# Reading a nanobody interface on a bacterial HIT family protein

The surface this nanobody covers combines a strand and its flanking loops with the face of a helix. Glutamates and other polar side chains lie there among hydrophobic ones. The target is a bacterial HIT family protein, and the binder is a VHH, numbered sequentially along its chain.

Target sequence: MSNCVFCNISEESIINEYKHFFIIRDSSPVTSLHSLVIPKRHIVSYFECNKNEYEEIPLVLHTQKTELKLTDNSITGFNIGMNIGEDAGQTIFHFHIHIIPRRKGDIDNPRGGIRGVIPDKQKY

Starting binder: QVQLVESGGALVQPGGSLRLSCAASGFTVSDWGIRWYRQAPGKEREWVAGMISSIGFTSYEDSVKGRFTISRDDARNTVYLQMNSLKPEDTAVYYCNVFNGGRYWGQGTQVTVSS

Modelled complex:
Amino acid sequence: MSNCVFCNISEESIINEYKHFFIIRDSSPVTSLHSLVIPKRHIVSYFECNKNEYEEIPLVLHTQKTELKLTDNSITGFNIGMNIGEDAGQTIFHFHIHIIPRRKGDIDNPRGGIRGVIPDKQKY
Amino acid sequence: QVQLVESGGALVQPGGSLRLSCAASGFTVSDWGIRWYRQAPGKEREWVAGMISSIGFTSYEDSVKGRFTISRDDARNTVYLQMNSLKPEDTAVYYCNVFNGGRYWGQGTQVTVSS
């Protein structure tokens, strides 16, 4: 808890706040405006959410999509996901959802999207 | 330039009501989420209520749910917090807040609930 970077988020880093979640920008962004949805309660994974937290996630994601597009109208898509467990690449053991805005031409051939978690399997 | 100006704070008796206003400029309240916070002396600022303007969703901290109502007037570019059945523990400076390329606060309005 005291060693968790997401339990002690500085007020200046918070870009949005909901009943159960904070929003910050990722400090190592994949794309411009890459954002993290982070529960206020310290839990390790999506599957540890309580009912009220689960119910708020769709509203948070919808709202963040809308506000991101208002901020940058070049955004035309999103990859939204989470890493659960060390073997899936989780490095901070406080649950968080990545929202990664995508734009026309930001890579060649984006087909497959999140399949790229196994790089050789992205394209099909 | 984004600005937020709160008003409507007053001294009231327990059980009373107040309506706070948050007048906004530099952005449109119908497009952006506005949140109300409060800070009692010696305590951290706490989230009280939020309005997700783009989809009309409102949410409230458990201790104020059913007593406080957030609303907006698009013509005046203003968000309101209607506070009913006020309790001494509602005593605080109330702030509105928006994130529009940066996090912006008003200067706050004092609400005191005291017999």
């Amino acid at each position: 808890m005291s060693n968790c970077v997401f339990c002690n988020i500085s007020e200046e880093s918070i870009i949005n706040e909901y009943k159960h979640f904070f929003i910050i920008r990722d400090s190592s962004p994949v794309t411009s405006l890459h954002s993290l949805v982070i529960p206020k309660r310290h839990i390790v994974s999506y599957f540890e959410c309580n009912k009220n937290e689960y119910e708020e996630i769709p509203l948070v994601l919808h709202t963040q999509k809308t506000e991101l597009k208002l901020t940058d109208n070049s955004i035309t898509g999103f990859n939204i996901g989470m890493n659960i467990g060390e073997d899936a690449g989780q490095t901070i053991f406080h649950f968080h959802i990545h929202i990664i805005p995508r734009r026309k031409g930001d890579i060649d051939n984006p087909r497959g999207g999140i399949r790229g978690v196994i790089p050789d399997k992205q394209k099909y | 330039q984004v600005q937020l100006v709160e008003s409507g704070g007053a001294l009231v008796q327990p059980g009373g009501s107040l309506r706070l206003s948050c007048a906004a400029s530099g952005f449109t309240v119908s497009d952006w989420g506005i949140r109300w916070y409060r800070q009692a002396p010696g305590k951290e600022r706490e989230w009280v209520a939020g309005m997700i303007s783009s989809i009309g969703f409102t949410s409230y901290e458990d201790s104020v749910k059913g007593r406080f109502t957030i609303s907006r007037d698009d013509a005046r570019n203003t968000v309101y917090l209607q506070m009913n059945s006020l309790k001494p523990e509602d005593t605080a400076v109330y702030y509105c807040n928006v994130f529009n390329g940066g996090r912006y606060w008003g200067q706050g309005t004092q609400v005191t609930v005291s017999s």

All structures and changes in binding here come from computation, not experiment.

At the start, binder R35 and framework residues Y37 and W47 gather around target E17, while F99 in CDR3 touches target I15. CDR1 and CDR2 lie along the helix, from target L59 to L70. Mutations are always in the binder, and each variant is compared with the template, the best design so far.

## G33S and F99Y

Problem: What happens when G33S in CDR1 and F99Y in CDR3 each add a hydroxyl?

Solution: The variant ranks higher and becomes the template. Serine keeps glycine's backbone hydrogen bond to target E67 and adds one from its side chain, a natural match for a carboxylate. Tyrosine rests against target I15, as phenylalanine did. The new bond may help, but neither mutation is tested alone.

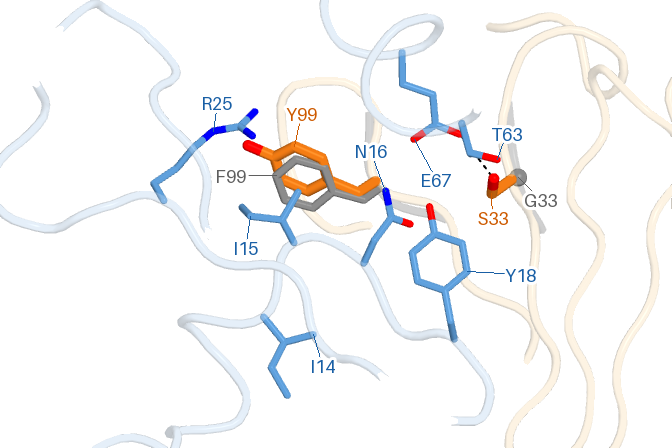
G33S and F99Y near target I15 and E67, with old side chains gray, new ones orange and target residues blue. Each close-up shows one of several predicted models, with close polar atoms joined by dashes; the text counts only contacts that most of the models share.

## I52S and Y99E

Problem: How does the template respond to I52S in CDR2 and Y99E in CDR3?

Solution: It drops far down the ranking, and no reliable pose emerges. I52 had lain against target Y18, L59 and T63, and Y99 against target I15. Small or charged replacements probably suit these largely hydrophobic contacts poorly.

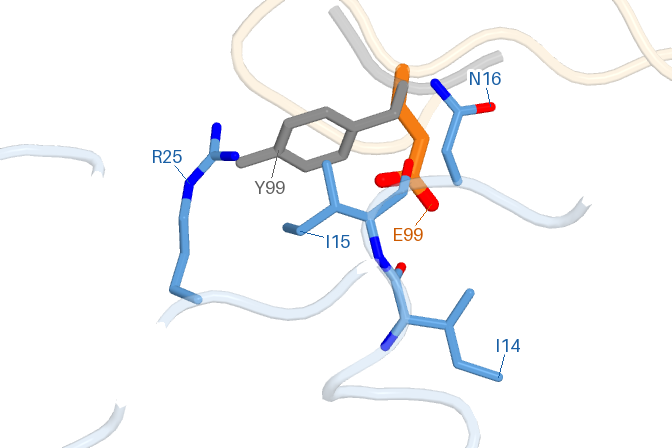
Y99E beside target I14, I15, N16 and R25.

## S33G and Y99W

Problem: What follows if S33G restores glycine while Y99W enlarges the ring?

Solution: By the model, binding becomes much less likely. Tryptophan extends from target I15 to I14 and N16 and hydrogen-bonds to the I15 backbone. Glycine, however, loses the hydrogen bonds to target E67. Extra contact in one place need not repay a loss in another.

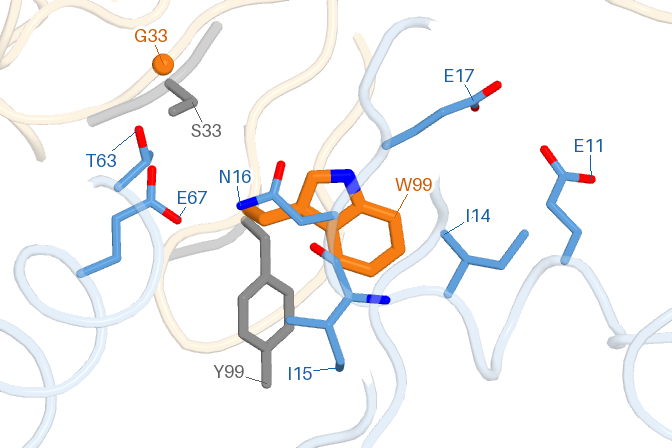
S33G and Y99W near target I15, N16 and E67.

## S59D and R103K

Problem: Does it matter if S59D adds an acid to CDR2 and R103K swaps bases in CDR3?

Solution: This variant ranks higher, so both mutations enter the template. The contacts do not readily explain why. Serine only grazed target K19 and E56, and aspartate now sits near the like charge of E56. Lysine gives up arginine's contacts with target E11 and E12. Elsewhere, binder N100 gains a backbone hydrogen bond with target I15 and Y99 reaches target E67, so CDR3 may settle better.

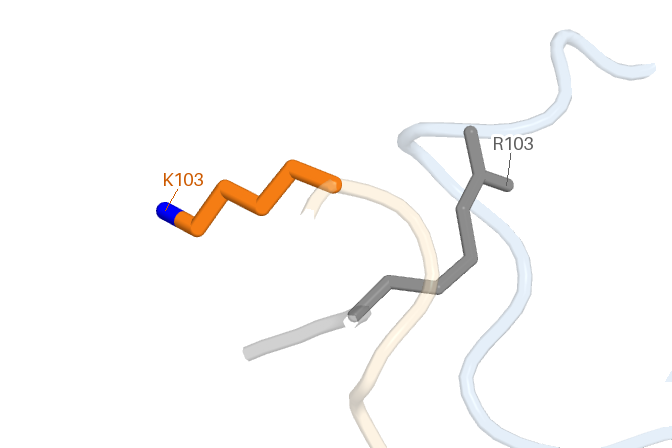
R103K, with the old binder laid onto the new pose and no target residue close enough to draw.

## R35P and Y99L

Problem: Where does the design stand with R35P in CDR1 and Y99L in CDR3?

Solution: It ranks far lower. R35 had hydrogen-bonded to target N16 and lain against N16 and E17, whereas proline makes no lasting contact. Leucine still touches target I15 and N16 but loses tyrosine's contact with E67 and its hydrogen bond to R25. Either loss could matter.

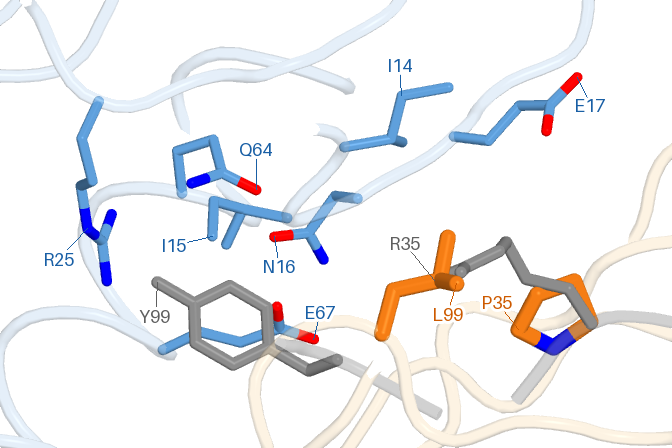
R35P and Y99L near target N16, E17 and R25.

## D31E and Y99F

Problem: What comes of lengthening a CDR1 acid with D31E and removing a hydroxyl with Y99F?

Solution: The rank is essentially unchanged, and the template stays. Either acid only brushes target L70. Phenylalanine keeps the contact with target I15 but loses those with N16, E67 and R25. The hydroxyl seems dispensable, although new bonds elsewhere, including a salt bridge from binder D59 to target K19, may compensate.

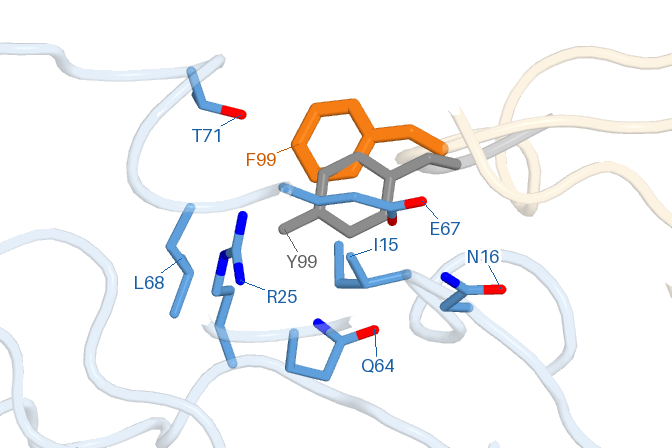
Y99F among target I15, N16, R25 and E67.

## D31M and R35N

Problem: How do two neutral replacements in CDR1, D31M and R35N, fare?

Solution: The variant is less likely to bind, by the model. Methionine, like aspartate, hardly reaches target L70. Asparagine scarcely meets target N16 and E17, where arginine was well engaged. A long, positive side chain plausibly suits this acidic spot better.

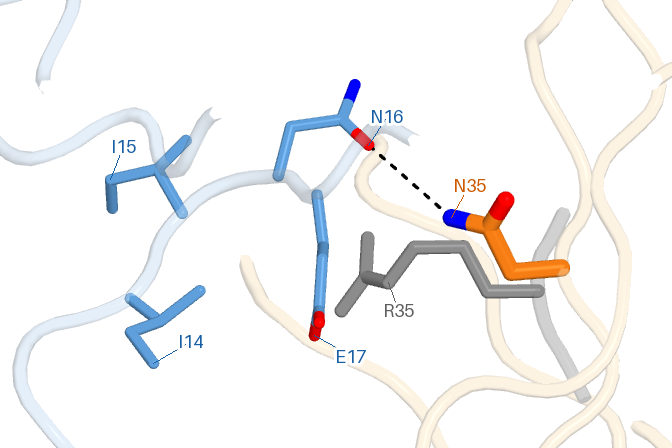
R35N beside target N16 and E17.

## W32F and R35L

Problem: What is the effect of W32F and R35L together in CDR1?

Solution: The design ranks far lower and has no trustworthy pose. Tryptophan had covered target E67 and L70, and phenylalanine offers less surface. Leucine cannot supply arginine's charge near target E17. Both are plausible costs.

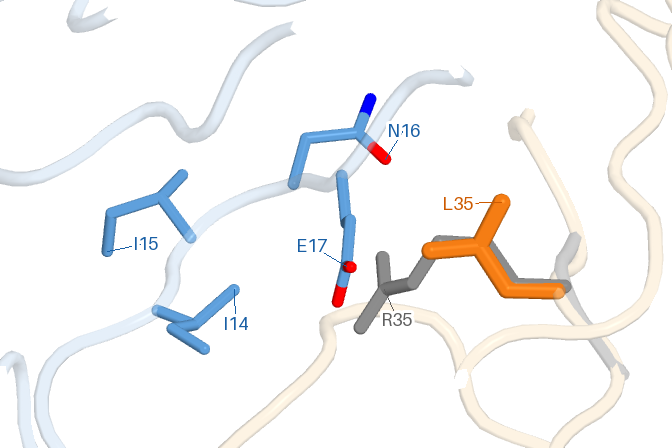
R35L near target N16 and E17, with the variant laid onto the template's pose.

## R35G and I55V

Problem: What if R35G in CDR1 and I55V in CDR2 both shorten side chains?

Solution: Binding is much less likely, by the model, which cannot place the binder with confidence. I55 only skimmed target L59, so suspicion falls mainly on losing arginine's contacts with target N16 and E17.

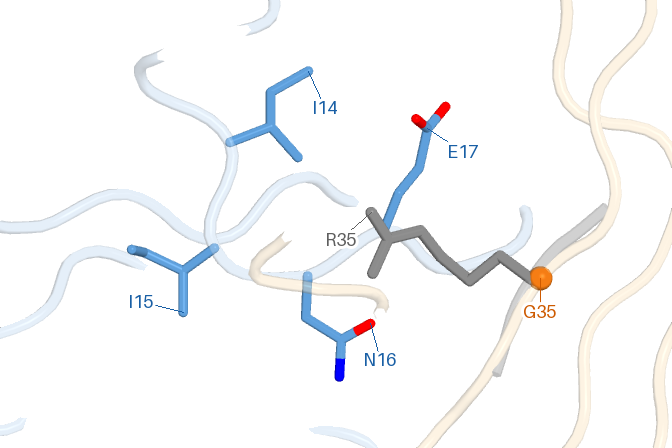
R35G near target N16 and E17, with the variant laid onto the template's pose.

## S33H and Y99H

Problem: How does histidine fare in both CDR1 and CDR3, through S33H and Y99H?

Solution: The pair ranks far below the template. H33 keeps the bond to target N16 and touches Y18, but loses serine's side-chain bond to E67. H99 bonds to the backbone of target I15 while giving up N16, E67 and R25. Binder N100 also leaves target I15. Histidine may be too bulky at 33 and too polar at 99.

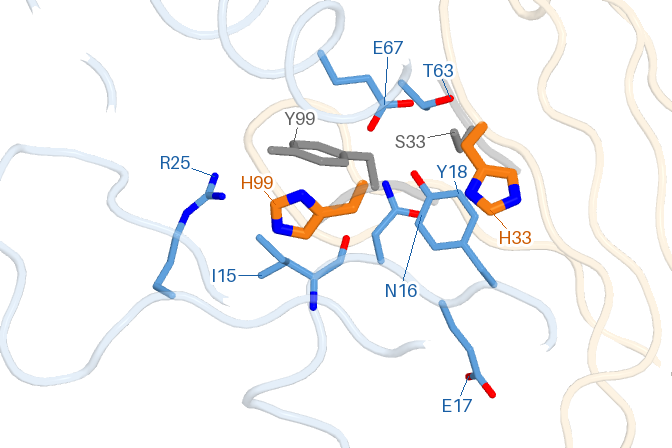
S33H and Y99H near target I15, Y18 and E67.

## D59N and Y99V

Problem: What results from neutralizing a CDR2 acid with D59N, alongside Y99V?

Solution: A far lower rank results. Asparagine replaces the like-charge pairing at target E56 with a hydrogen bond and touches K19, which looks favorable. Valine retains target I15 and N16 but loses E67 and R25, and binder N100 detaches from target I15. The missing ring is the likelier cause, though it is not isolated.

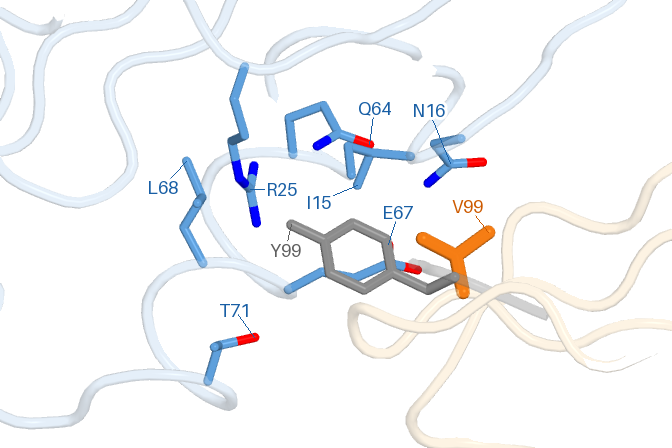
Y99V among target I15, N16, R25 and E67.

## R35Q and Y99F

Problem: What happens when Y99F is paired with R35Q in CDR1?

Solution: The model finds binding far less likely and offers no dependable pose. Since Y99F was tolerated alongside D31E, the evidence points toward R35Q. Glutamine can hydrogen-bond, but it lacks the reach and charge that arginine brings to target N16 and E17.

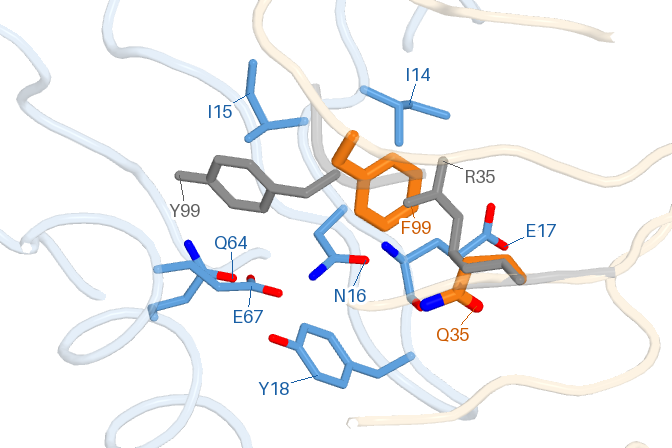
R35Q and Y99F near target I15, N16 and E17, with the variant laid onto the template's pose.

## W32R and S33H

Problem: How do the neighboring CDR1 mutations W32R and S33H compare with the template?

Solution: They rank lower. Arginine lies against target E67 and L70 as tryptophan did, without forming a salt bridge. Histidine again gains target Y18 and loses the side-chain bond to E67. Binder Y99 also slips from target N16 and E67, suggesting a disturbed fit.

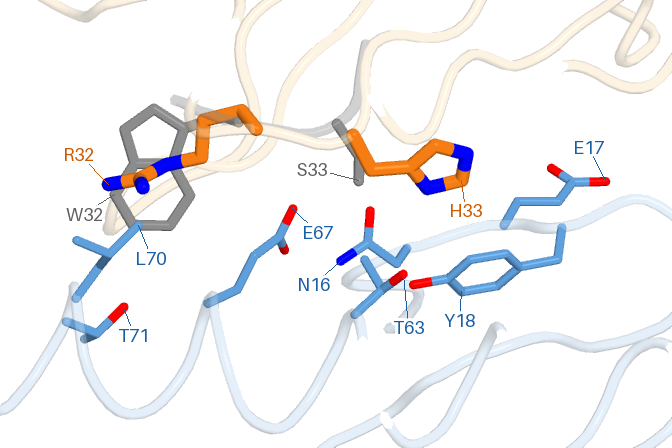
W32R and S33H near target Y18, E67 and L70.

## W32Y and S33G

Problem: And if those positions take W32Y and S33G?

Solution: The variant falls far below the template, its pose uncertain. Glycine has no hydroxyl for target N16 or E67, and tyrosine offers target L70 a smaller ring. The starting design held a pose with G33, so glycine alone may not explain this.

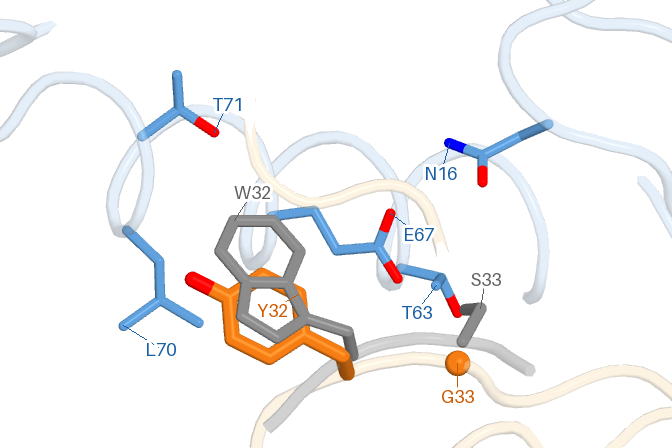
W32Y and S33G near target E67 and L70, with N16 alongside.

## I52L and N100V

Problem: What do I52L in CDR2 and N100V in CDR3 do?

Solution: They make binding more likely, by the model, and join the template. Leucine keeps target Y18 but releases L59 and T63, while valine loses asparagine's hold on target I15. Binder R35 and Y99 also lose hydrogen bonds, to target N16 and R25 respectively. In exchange, binder S54 meets target T66 and I55 meets target L59 and H62. CDR2 may sit better on the helix, though the credit cannot be divided.

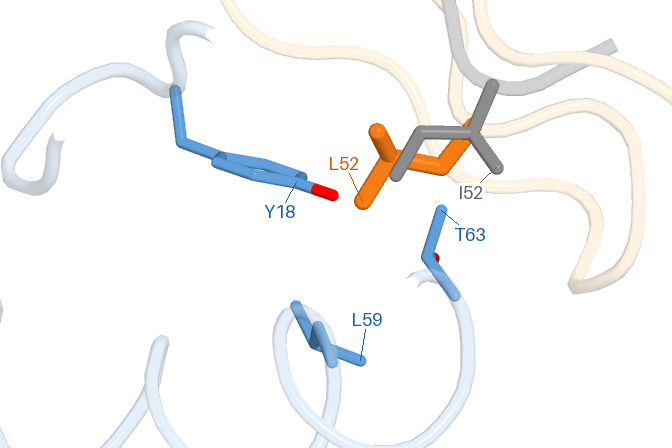
I52L beside target Y18, L59 and T63.

## S33V and K103A

Problem: What becomes of the design with S33V in CDR1 and K103A in CDR3?

Solution: Its rank falls steeply. Valine keeps only the backbone bond to target E67. In this template K103 hydrogen-bonds to the backbone of target E11 and I14, which alanine cannot do. Both mutations remove side-chain donors, a likely cost on this polar surface.

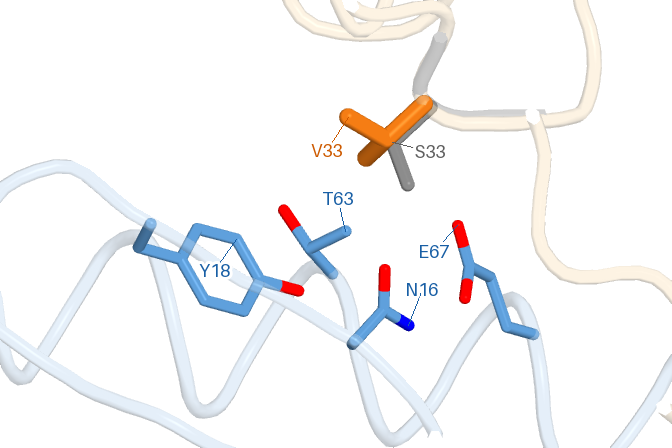
S33V among target N16, Y18, T63 and E67.

## S54E and G101E

Problem: How do added glutamates fare, with S54E in CDR2 and G101E in CDR3?

Solution: The variant ranks lower. E54 keeps serine's contact with target T66 and adds hydrogen bonds to H62 and T66, while E101 rests on target T71, which glycine hardly reached. But binder I55 leaves target L59. That loss, or extra negative charge near an acidic surface, may outweigh the gains.

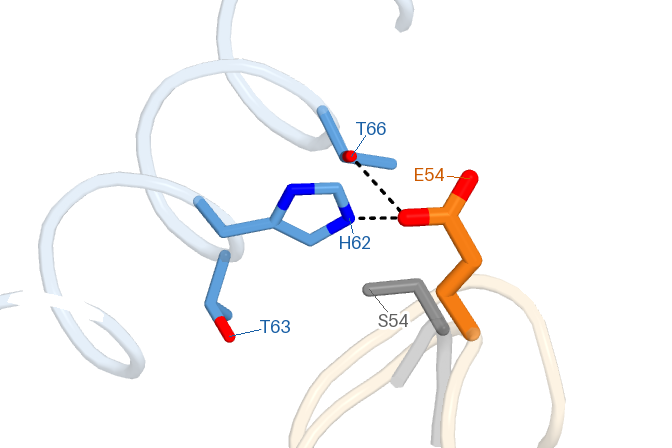
S54E beside target H62, T63 and T66.

## S33F and F57Y

Problem: What follows from S33F in CDR1 and F57Y in CDR2?

Solution: By the model, the variant is far less likely to bind. F33 touches target N16, Y18 and T63 but loses the side-chain bond to E67. Y57 keeps target L59, adding Y18 and a hydrogen bond to E56. Binder L52, S54 and I55 each lose a template contact, so the added bulk may displace CDR2.

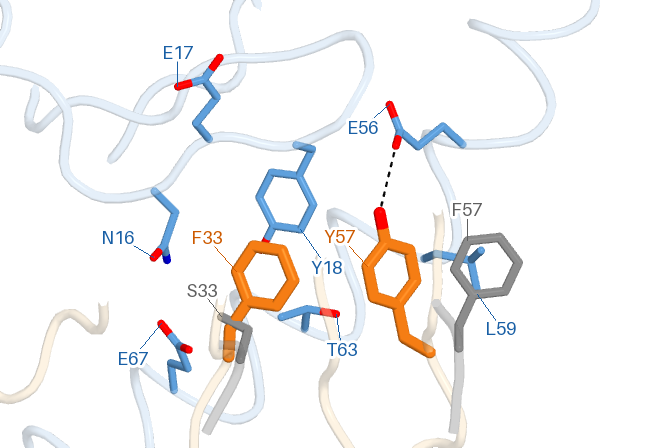
S33F and F57Y near target Y18, E56, L59 and E67.

## S54H and F57L

Problem: What if CDR2 gains one ring through S54H and loses another through F57L?

Solution: The design ranks below the template. Histidine spreads from target T66 to H62 and T63, hydrogen-bonding to T63, and leucine still touches target L59. Binder I55, however, loses target L59 and H62. As with S54E, a larger residue at 54 may unseat its neighbor.

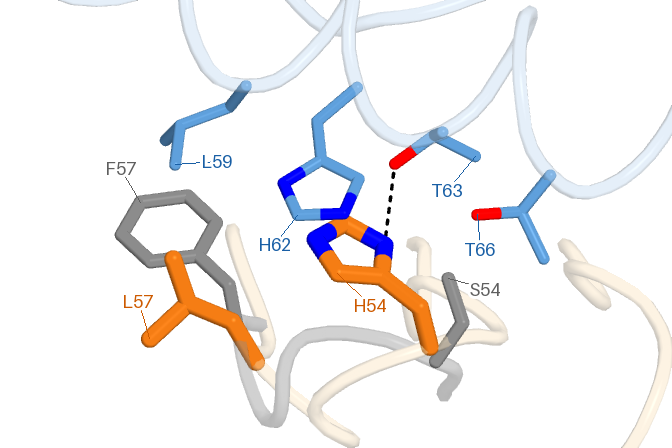
S54H and F57L near target L59, H62, T63 and T66.

## The resulting design

The best design carries G33S, I52L, S59D, F99Y, N100V and R103K. It ranks far above the start, and its interface is predicted with confidence.

Final binder: QVQLVESGGALVQPGGSLRLSCAASGFTVSDWSIRWYRQAPGKEREWVAGMLSSIGFTDYEDSVKGRFTISRDDARNTVYLQMNSLKPEDTAVYYCNVYVGGKYWGQGTQVTVSS

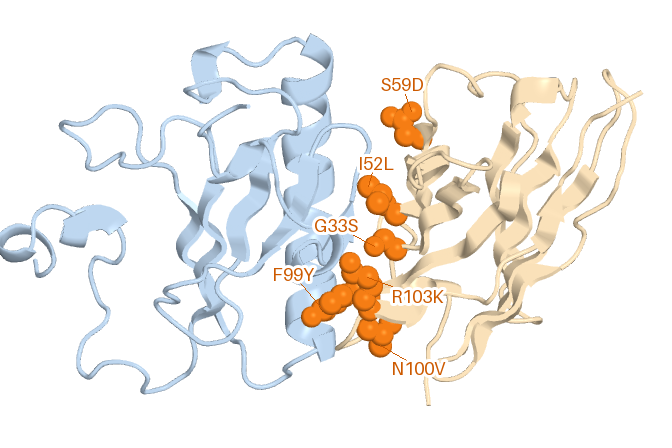
The final complex, with the target pale blue, the binder pale orange and side chains that differ from the start as orange spheres.

## What this target wants

Along the strand and loops, the predictions favor a long, positive R35 and a hydrogen-bonding Y37 at target E17, with W47 covering target E17 to K19. Position 99 appears to need tyrosine or phenylalanine against target I15. Binder D59 and D62 pair with target K19, R45 pairs with target E11, and K103 donates hydrogen bonds to the nearby target backbone.

Along the helix, they favor W32 over target E67 and L70, and a small hydroxyl at 33 for target E67. CDR2 does best with a compact S54 and hydrophobic side chains: L52 on target Y18, I55 on target L59 and H62, and F57 on target L59.

The predictions argue against replacing R35, changing serine at 33, enlarging 54, or putting aliphatic, acidic, histidine or tryptophan side chains at 99. Because mutations come in pairs, these preferences remain inferences. Added contacts often accompany a lower rank, so judge each new contact together with what its neighbors lose.